Biochemist: We start with an antibody Fv against a bacterial hypervirulence associated TUDOR domain-containing protein.

The target is: MTDYPHGTRVEWNWANGTGTGKVQRKFTERVTRTISGSEITRNADQDNPAYLIEQEDGDEVLKSASELRRASDSGS

The starting Fv is: VH: QVQLQESGAEVMKPGASVKISCKATGYTFTRYPIEWMKQRPGGGLEYIGEIVPLSGIAYYNEKFKGKATFTADTSSNTAYMQLSSLTSEDSAVYYCARYRRGLNYWGQGTTLTVSS VL: DIELTQSPATLSVTPGDSVSLSCRASQSIGSFLHWYQQKSHEPPRLLIKYASTLQSGIPSRFSGSGSGTDFTLSINSVETEDFGMYFCGQVNGSLITFGGGTKLEIK

Here is the predicted structure of the unmutated complex.
């Protein structure tokens, strides 16, 4: 299932590590957001939605469902 | 204090166009989209769409494509909605709002009356 | 489009009563649902976010519950300032939609 409810803790890969955060908003059509001063776009649809995710520090990222996985609740 | 201040009430004739403004203060204007809603008499709320202020990229509810056009001016921290080819169906109160974990700040509303 | 159906359309109560307002979605929206209050001549105000989280500054007599398709806003011991319109709104997709509203009025 590639759907992530609100508050689901998710993670994604990036250059040197793993980001984590909680899902805040879902998009099912092409969406652009200003993230850290840059324009980030995802071509969302019903089968691969995009999510706005809030990190612990309050910063947001925009990721497609296909870029995400559920984070472990009891992390290591 | 986050505030969204909308322009004043408008009375327009059918076929005209109108431009409603929404000035943002109390936060970084370019960080969040501006959302637009319509409320007709009787109370129903409709979402028109949103604009990303930095890029000017907009999303429109299909129902309002060709009716509403969004722009933003980052030098004045002001978003705009233009409504074209006005009819009596456009008579409503129009709100701008900011979305963060819900529509958490709303403008005071702009009343538009379209009458012959 | 995801339709939200609110019931009842009008709810007449006496101050001090406890009430529940219903919002039902045409398909599952998880917890991507917010509740708004609108008093006469005012813009809507966010009350409950994500089905059950109370917005800062909102009195604790308001609460929300539900997930999926069935959602409830509850007001414990209605006060005179609570009369007005209540809307649910969903964000489970790019298109935001609202329910038709419930009018809470004095009996």
């Amino acid at each position: 299932m590639t759907d992530y409810p609100h508050g689901t803790r998710v993670e994604w890969n990036w250059a040197n590590g793993t980001g984590t955060g909680k899902v805040q908003r879902k998009f099912t059509e092409r969406v652009t957001r200003t993230i850290s001063g840059s324009e980030i776009t995802r071509n969302a649809d019903q089968d691969n939605p995009a999510y706005l995710i809030e990190q612990e520090d309050g910063d947001e990222v925009l990721k497609s469902a296909s870029e995400l996985r559920r984070a472990s609740d009891s992390g290591s | 204090q986050v505030q969204l201040q909308e322009s004043g009430a408008e009375v327009m004739k059918p076929g005209a166009s109108v431009k409603i403004s929404c000035k943002a203060t109390g936060y970084t204007f370019t960080r969040y989209p501006i959302e637009w809603m319509k409320q007709r008499p009787g109370g129903g709320l409709e979402y028109i769409g949103e604009i990303v202020p930095l890029s000017g990229i907009a999303y429109y509810n299909e129902k309002f494509k060709g009716k509403a056009t969004f722009t933003a001016d980052t030098s004045s921290n002001t978003a705009y909605m233009q409504l074209s080819s006005l009819t009596s169906e456009d008579s409503a109160v129009y709100y701008c709002a900011r979305y963060r974990r819900g529509l958490n700040y709303w403008g005071q509303g702009t009343t538009l009356t379209v009458s012959s | 489009d995801i339709e939200l159906t609110q019931s009842p359309a009008t709810l007449s109560v006496t101050p001090g009563d406890s009430v529940s307002l219903s919002c039902r979605a045409s398909q599952s929206i998880g917890s991507f649902l917010h509740w708004y209050q609108q008093k006469s001549h005012e813009p809507p105000r966010l009350l409950i976010k994500y089905a059950s989280t109370l917005q800062s500054g909102i009195p604790s007599r308001f609460s929300g519950s539900g997930s999926g398709t069935d959602f409830t806003l509850s007001i414990n011991s209605v006060e005179t300032e609570d009369f007005g319109m209540y809307f649910c709104g969903q964000v489970n997709g790019s298109l935001i939609t609202f329910g038709g509203g419930t009018k809470l009025e004095i009996k």

How does it sit?

Structural biologist: Every structure and outcome here is a computational prediction, not an assay result. Numbering is sequential along each chain; H: and L: mark the heavy and light chains, and unprefixed residues are the target's. H:E35 and H:E50 form salt bridges with R25, H:E50 also with R33, and H:R100 and H:R101 with E54. The light chain covers P5, H6 and much of V23 to E29. This design is our first template, the running best that each trial modifies and is compared with.

Biochemist: Trial 1 is L:Y50N. The tyrosine lies against H6 and Q24, hydrogen bonding to Q24's side chain and backbone. What happens?

Structural biologist: It ranks worse. Asparagine touches and hydrogen bonds to H6 but loses Q24, probably because it is too short to cover both.

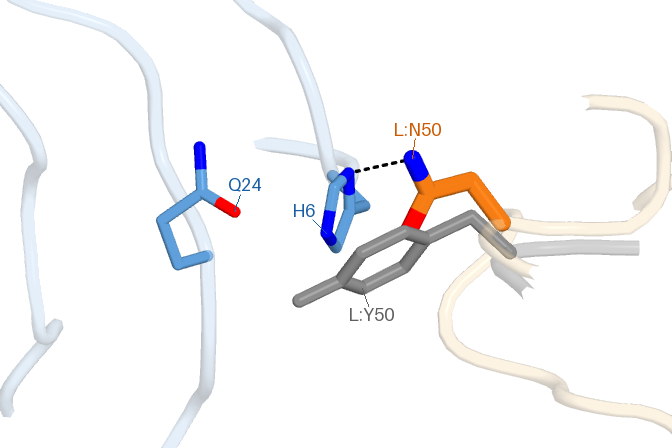
L:Y50N beside H6 and Q24, with the old side chain gray, the new one orange and target residues blue. Dashes in these pictures mark polar contacts in a single prediction; only those that persist from model to model count as bonds in the text.

Biochemist: Trial 2 combines H:L54D, H:I57F and L:F32L. H:L54 grazes T34, G37 and E39, H:I57 rests on T32, and L:F32 spans P5, H6, V23, R25 and K26.

Structural biologist: The ranking hardly moves, so the template stays. H:D54 only brushes T34, H:F57 spreads over R30, V31 and T32, and L:L32 keeps just H6. Gains and losses may cancel.

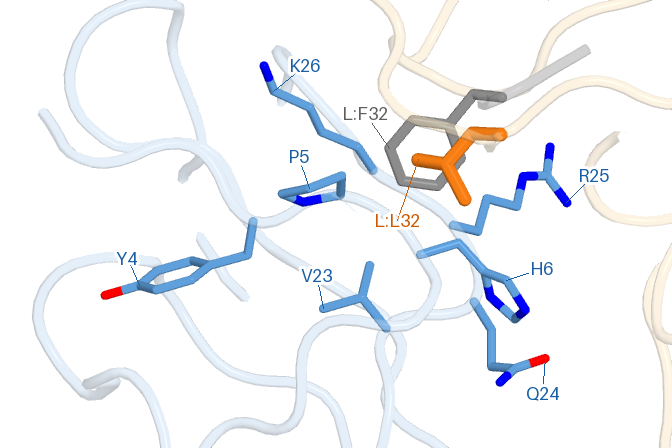
L:F32L near P5, H6 and V23 to K26.

Biochemist: Trial 3, L:Y50F, removes just the hydroxyl from the tyrosine facing H6 and Q24.

Structural biologist: It comes out level in the prediction. Phenylalanine still packs against both residues, without the hydrogen bonds. Set beside asparagine, this suggests that the ring matters more than the hydroxyl.

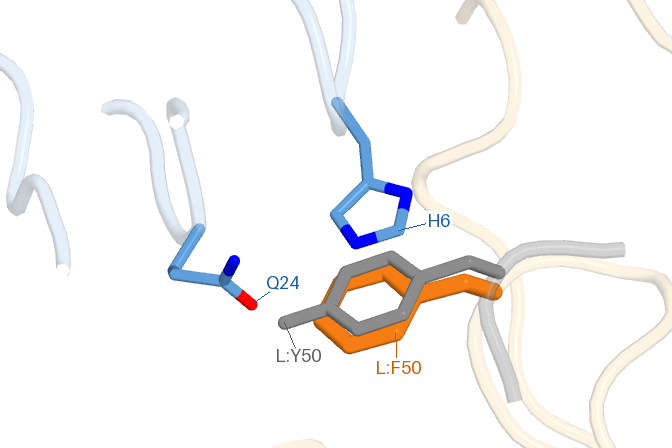
L:Y50F with H6 and Q24.

Biochemist: In trial 4 we have H:P33K, H:S55Y and H:Y99D. The proline sits on R33, the serine hydrogen bonds to E39, and the tyrosine leans on R25.

Structural biologist: Computed binding goes down sharply. The Fv adopts a different pose, with H:K33 against S66 and E67, H:D99 skimming S66, and H:Y55 without a steady partner. Lysine might be repelled by R33, and aspartate lacks a ring to support R25, but neither is tested alone.

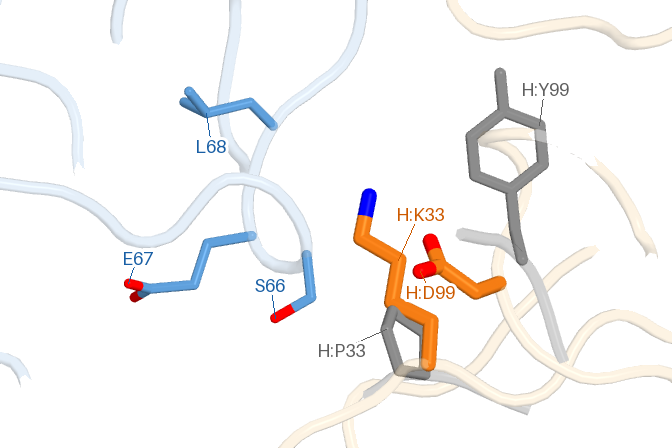
H:P33K and H:Y99D near S66, E67 and L68, with the template laid onto the variant's pose.

Biochemist: What about trial 5, L:S94G? That serine hydrogen bonds with T28 and the backbone of E29, and packs against E29.

Structural biologist: That is expected to hurt. The glycine backbone bonds to R25 instead, and H:Y59 also loses its packing on E29. The serine side chain likely helps anchor this target loop, and glycine may add unwanted flexibility.

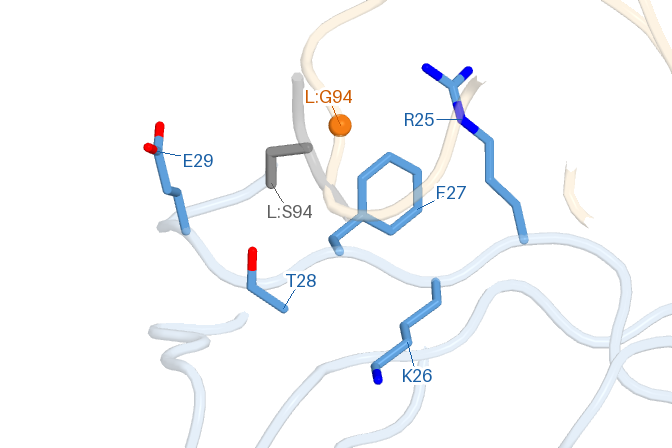
L:S94G alongside R25 to E29.

Biochemist: Trial 6 brings H:P33F, H:Y99W and H:R101L, replacing residues that pack against R33 and R25 and pair with E54, respectively.

Structural biologist: The variant is far less likely to bind, by the model, and has no reliable pose. Crowding by larger rings or the missing positive charge could be responsible; we cannot separate them.

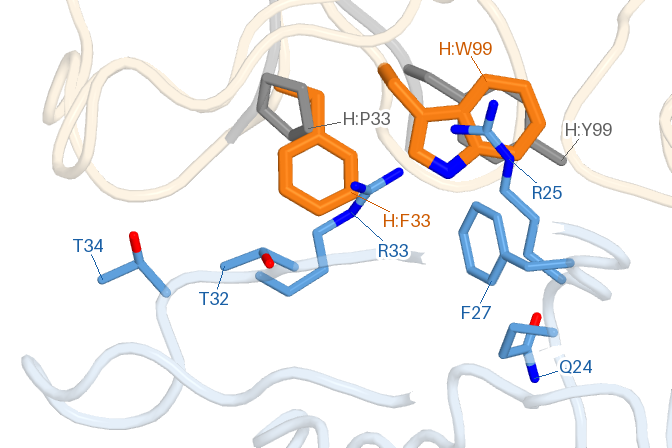
H:P33F and H:Y99W laid onto the template's pose, near R25, F27 and R33.

Biochemist: Trial 7 is H:L54V, L:S31T and L:N92M. The old residues make only glancing contact: H:L54 with T34, G37 and E39, L:S31 with H6, and L:N92 with K26.

Structural biologist: It falls far behind in the prediction, with no dependable placement on the target. Such light contacts do not explain the drop.

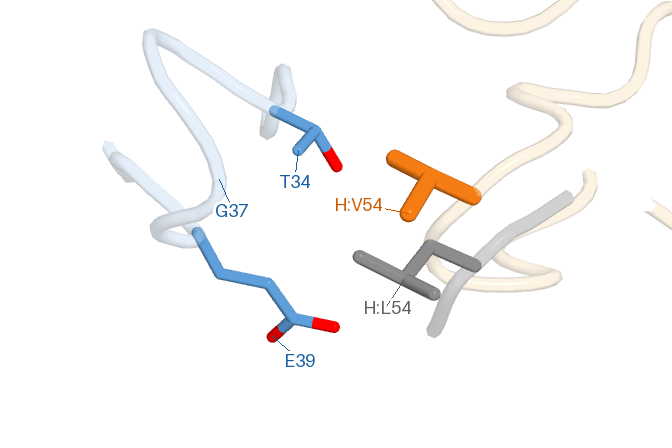
H:L54V with T34, G37 and E39.

Biochemist: Trial 8 takes L:F32L alone, replacing the ring that covers P5, H6, V23, R25 and K26.

Structural biologist: Computed binding is essentially unchanged. Leucine meets H6, Q24 and R25, while L:V91 gains packing on R25 and a backbone hydrogen bond with K26. A smaller hydrophobic side chain seems sufficient, perhaps because its neighbor compensates.

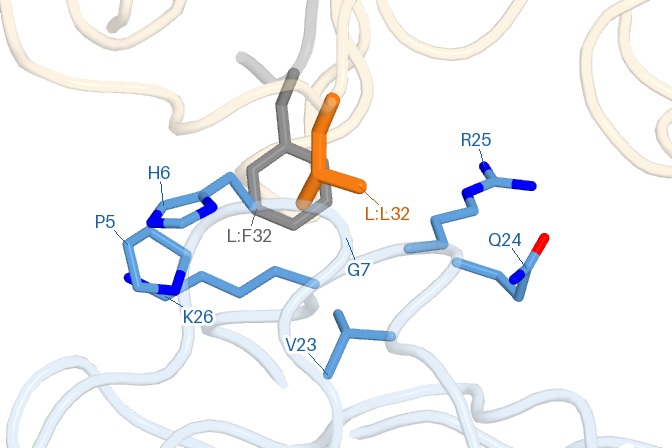
L:F32L among P5, H6 and V23 to K26.

Biochemist: Trial 9 joins H:S55T with H:R100L and H:R101L. The serine bonds to E39, and both arginines pair with E54.

Structural biologist: This ranks far worse, and no convincing pose emerges. Leucines offer E54 neither charge nor a side-chain hydrogen bond, a plausible cause, though the threonine could contribute.

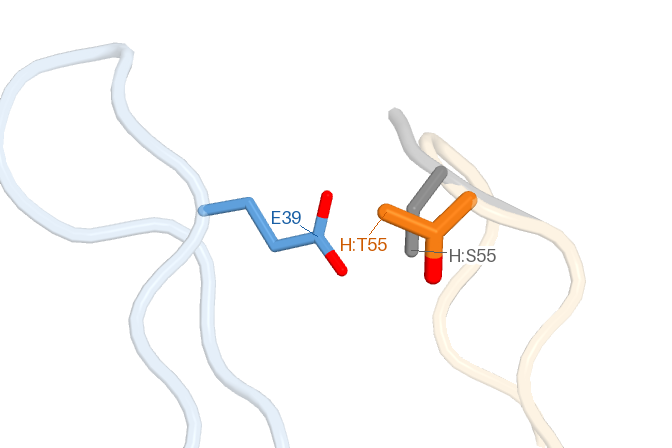
H:S55T next to E39.

Biochemist: And trial 10, with H:Y32I, H:L54R and L:S31K? H:Y32 only brushes E60, H:L54 the stretch around G37, and L:S31 the target's H6.

Structural biologist: It ranks about the same, and we keep the starting design. H:R54 hydrogen bonds to the G37 backbone, while H:I32 and L:K31 find no lasting contact. These edge positions appear to contribute little.

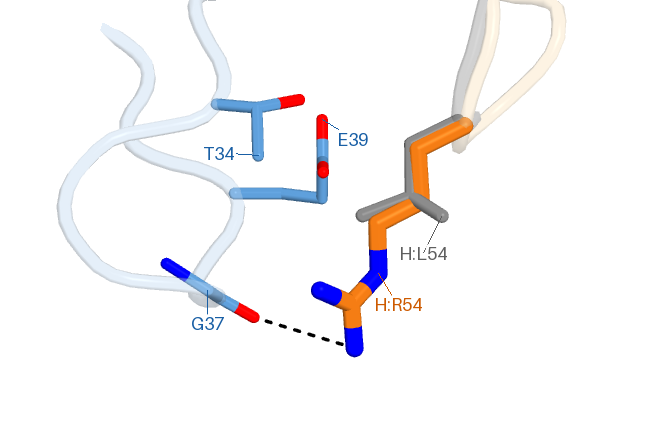
H:L54R near T34, G37 and E39.

Biochemist: Trial 11 has H:R100Y, L:S31T and L:G93E. The arginine forms a salt bridge with E54, the serine grazes H6, and the glycine bonds to K26, backbone to backbone.

Structural biologist: It comes out ahead in the prediction and becomes the template, with all three mutations. H:Y100 hydrogen bonds to E54, L:T31 still grazes H6, and L:E93 trades the K26 bond for packing on T28. With H:R101 retained, E54 apparently accepts a neutral donor at H:100. No single mutation can take the credit.

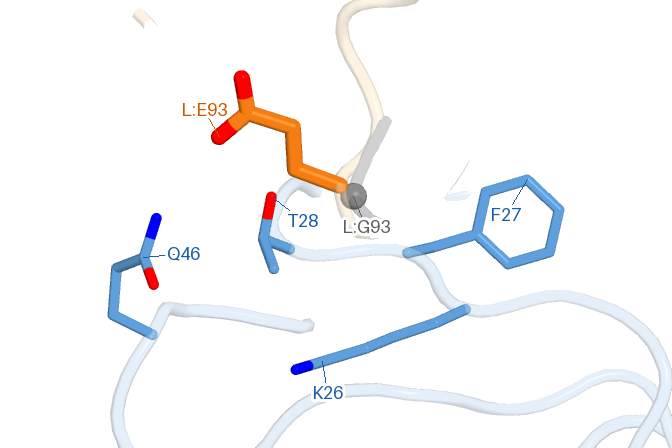
L:G93E with K26, F27, T28 and Q46.

Biochemist: Trial 12 is L:S94N, at the serine that holds T28 and E29.

Structural biologist: Computed binding goes up, and this becomes the template. Asparagine packs against F27 and E29 and hydrogen bonds to the backbone of T28, E29 and R30. Its amide reaches farther than a hydroxyl, which probably secures more of the loop. L:V91 gains packing on R25, while H:E35 and H:E50 lose their salt bridges to it, so those appear dispensable here.

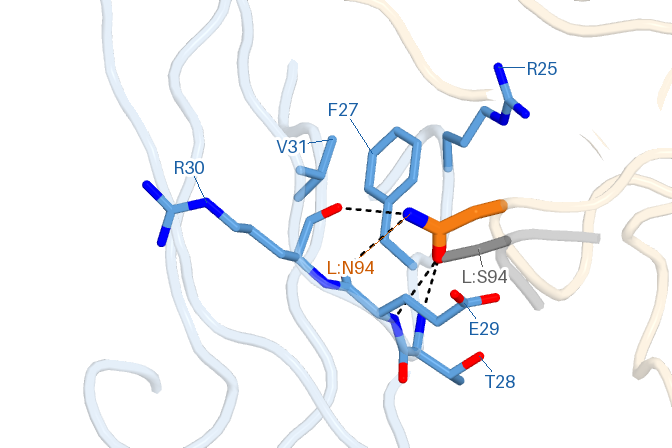
L:S94N beside R25 and F27 to V31.

Biochemist: Trial 13 makes H:L54Y, L:T31F and L:E93D. In this template H:L54 rests on T34, L:T31 skims H6, and L:E93 lies against T28.

Structural biologist: Together they are expected to hurt badly. H:Y54 keeps T34, L:F31 reaches P5, and L:D93 keeps T28. Elsewhere, packing is lost between H:P33 and R33, H:Y100 and E54, and L:V91 and R25. The added bulk may shift the Fv, but the contacts do not single out a cause.

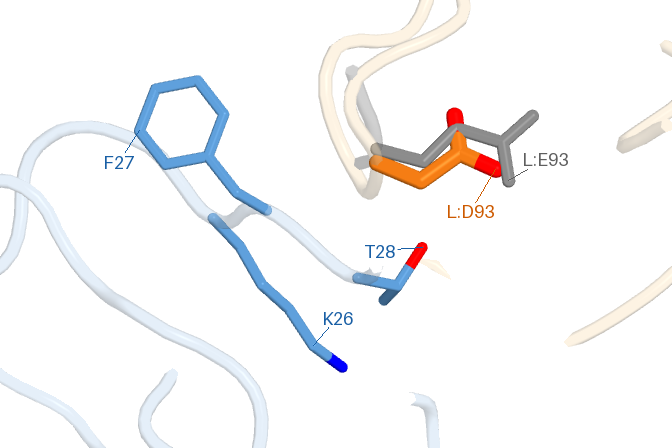
L:E93D with K26, F27 and T28.

Biochemist: Trial 14 is L:I96M, where isoleucine makes only faint contact with R25.

Structural biologist: The prediction stays level, so the isoleucine remains. Methionine is just as marginal to R25, presumably exchanging one hydrophobic side chain for another to little effect.

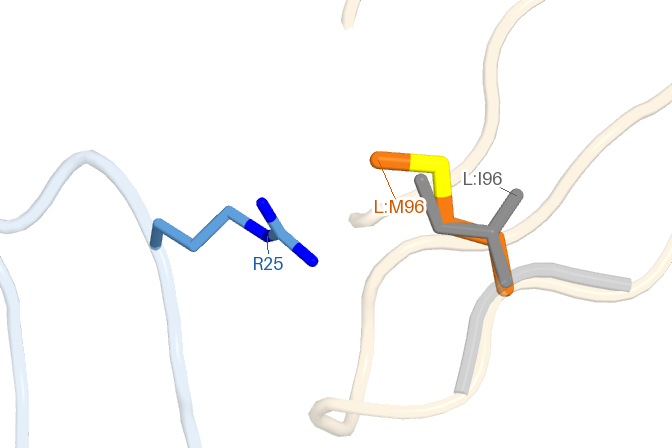
L:I96M near R25.

Biochemist: Trial 15 combines H:I57T with the reversions L:T31S and L:N94S. H:I57 packs against T32 and E39, L:T31 brushes H6, and L:N94 grips F27 to R30.

Structural biologist: That ranks worse. H:T57 keeps T32 and hydrogen bonds to E39, L:S31 still brushes H6, and L:S94 gives up F27 and R30. The salt bridges to R25 return without rescuing it. Losing asparagine is the likeliest reason, given trial 12, though the other mutations may matter.

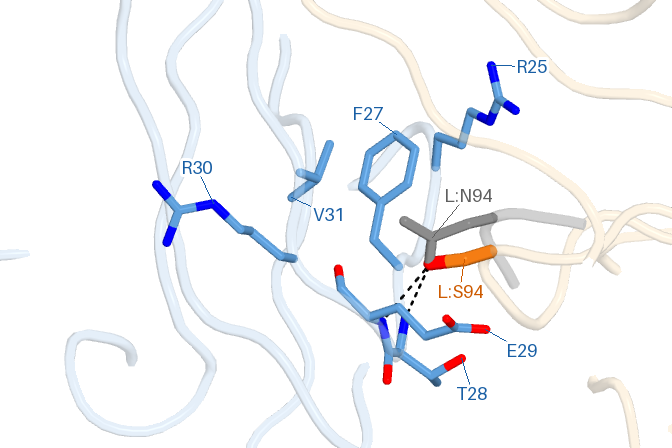
L:N94S beside R25 and F27 to V31.

Biochemist: Which design is best overall?

Structural biologist: The one from trial 12, carrying H:R100Y, L:S31T, L:G93E and L:S94N. It ranks better than the start, and its interface is predicted with confidence.

Its sequence is: VH: QVQLQESGAEVMKPGASVKISCKATGYTFTRYPIEWMKQRPGGGLEYIGEIVPLSGIAYYNEKFKGKATFTADTSSNTAYMQLSSLTSEDSAVYYCARYYRGLNYWGQGTTLTVSS VL: DIELTQSPATLSVTPGDSVSLSCRASQSIGTFLHWYQQKSHEPPRLLIKYASTLQSGIPSRFSGSGSGTDFTLSINSVETEDFGMYFCGQVNENLITFGGGTKLEIK

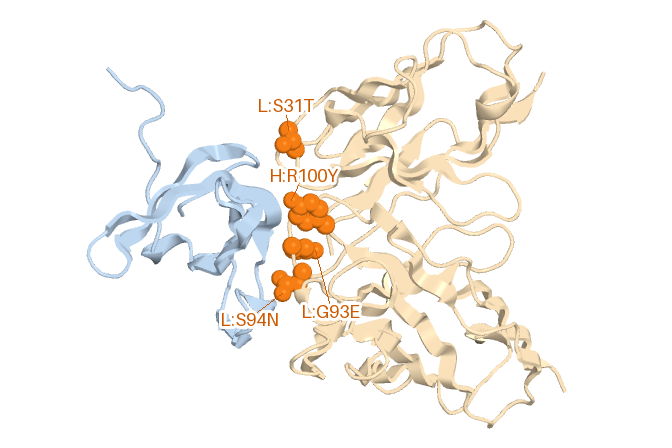
The final complex, with the target pale blue, the binder pale orange and side chains that differ from the start as orange spheres.

Biochemist: So what does this target want from a binder?

Structural biologist: The predictions favor asparagine at L:94, bonding to the backbone of T28 to R30, ahead of serine and then glycine. They favor an aromatic ring at L:50 against H6 and Q24, with the hydroxyl optional, and a hydrophobic residue at L:32, either phenylalanine or leucine.

On less direct evidence, they favor polar partners for E54, with tyrosine at H:100 and arginine at H:101, and glutamate at L:93 against T28. The best design also keeps H:P33 and H:E50 on R33, H:Y99 on R25, H:Y59 on E29, and H:I57 on T32 and E39.

They argue against asparagine at L:50 and glycine at L:94. Leucines facing E54 and replacing H:P33 and H:Y99 together also look risky, though these appear only in combinations. Even lightly touching positions call for care, since changing several at once can cost the predicted pose.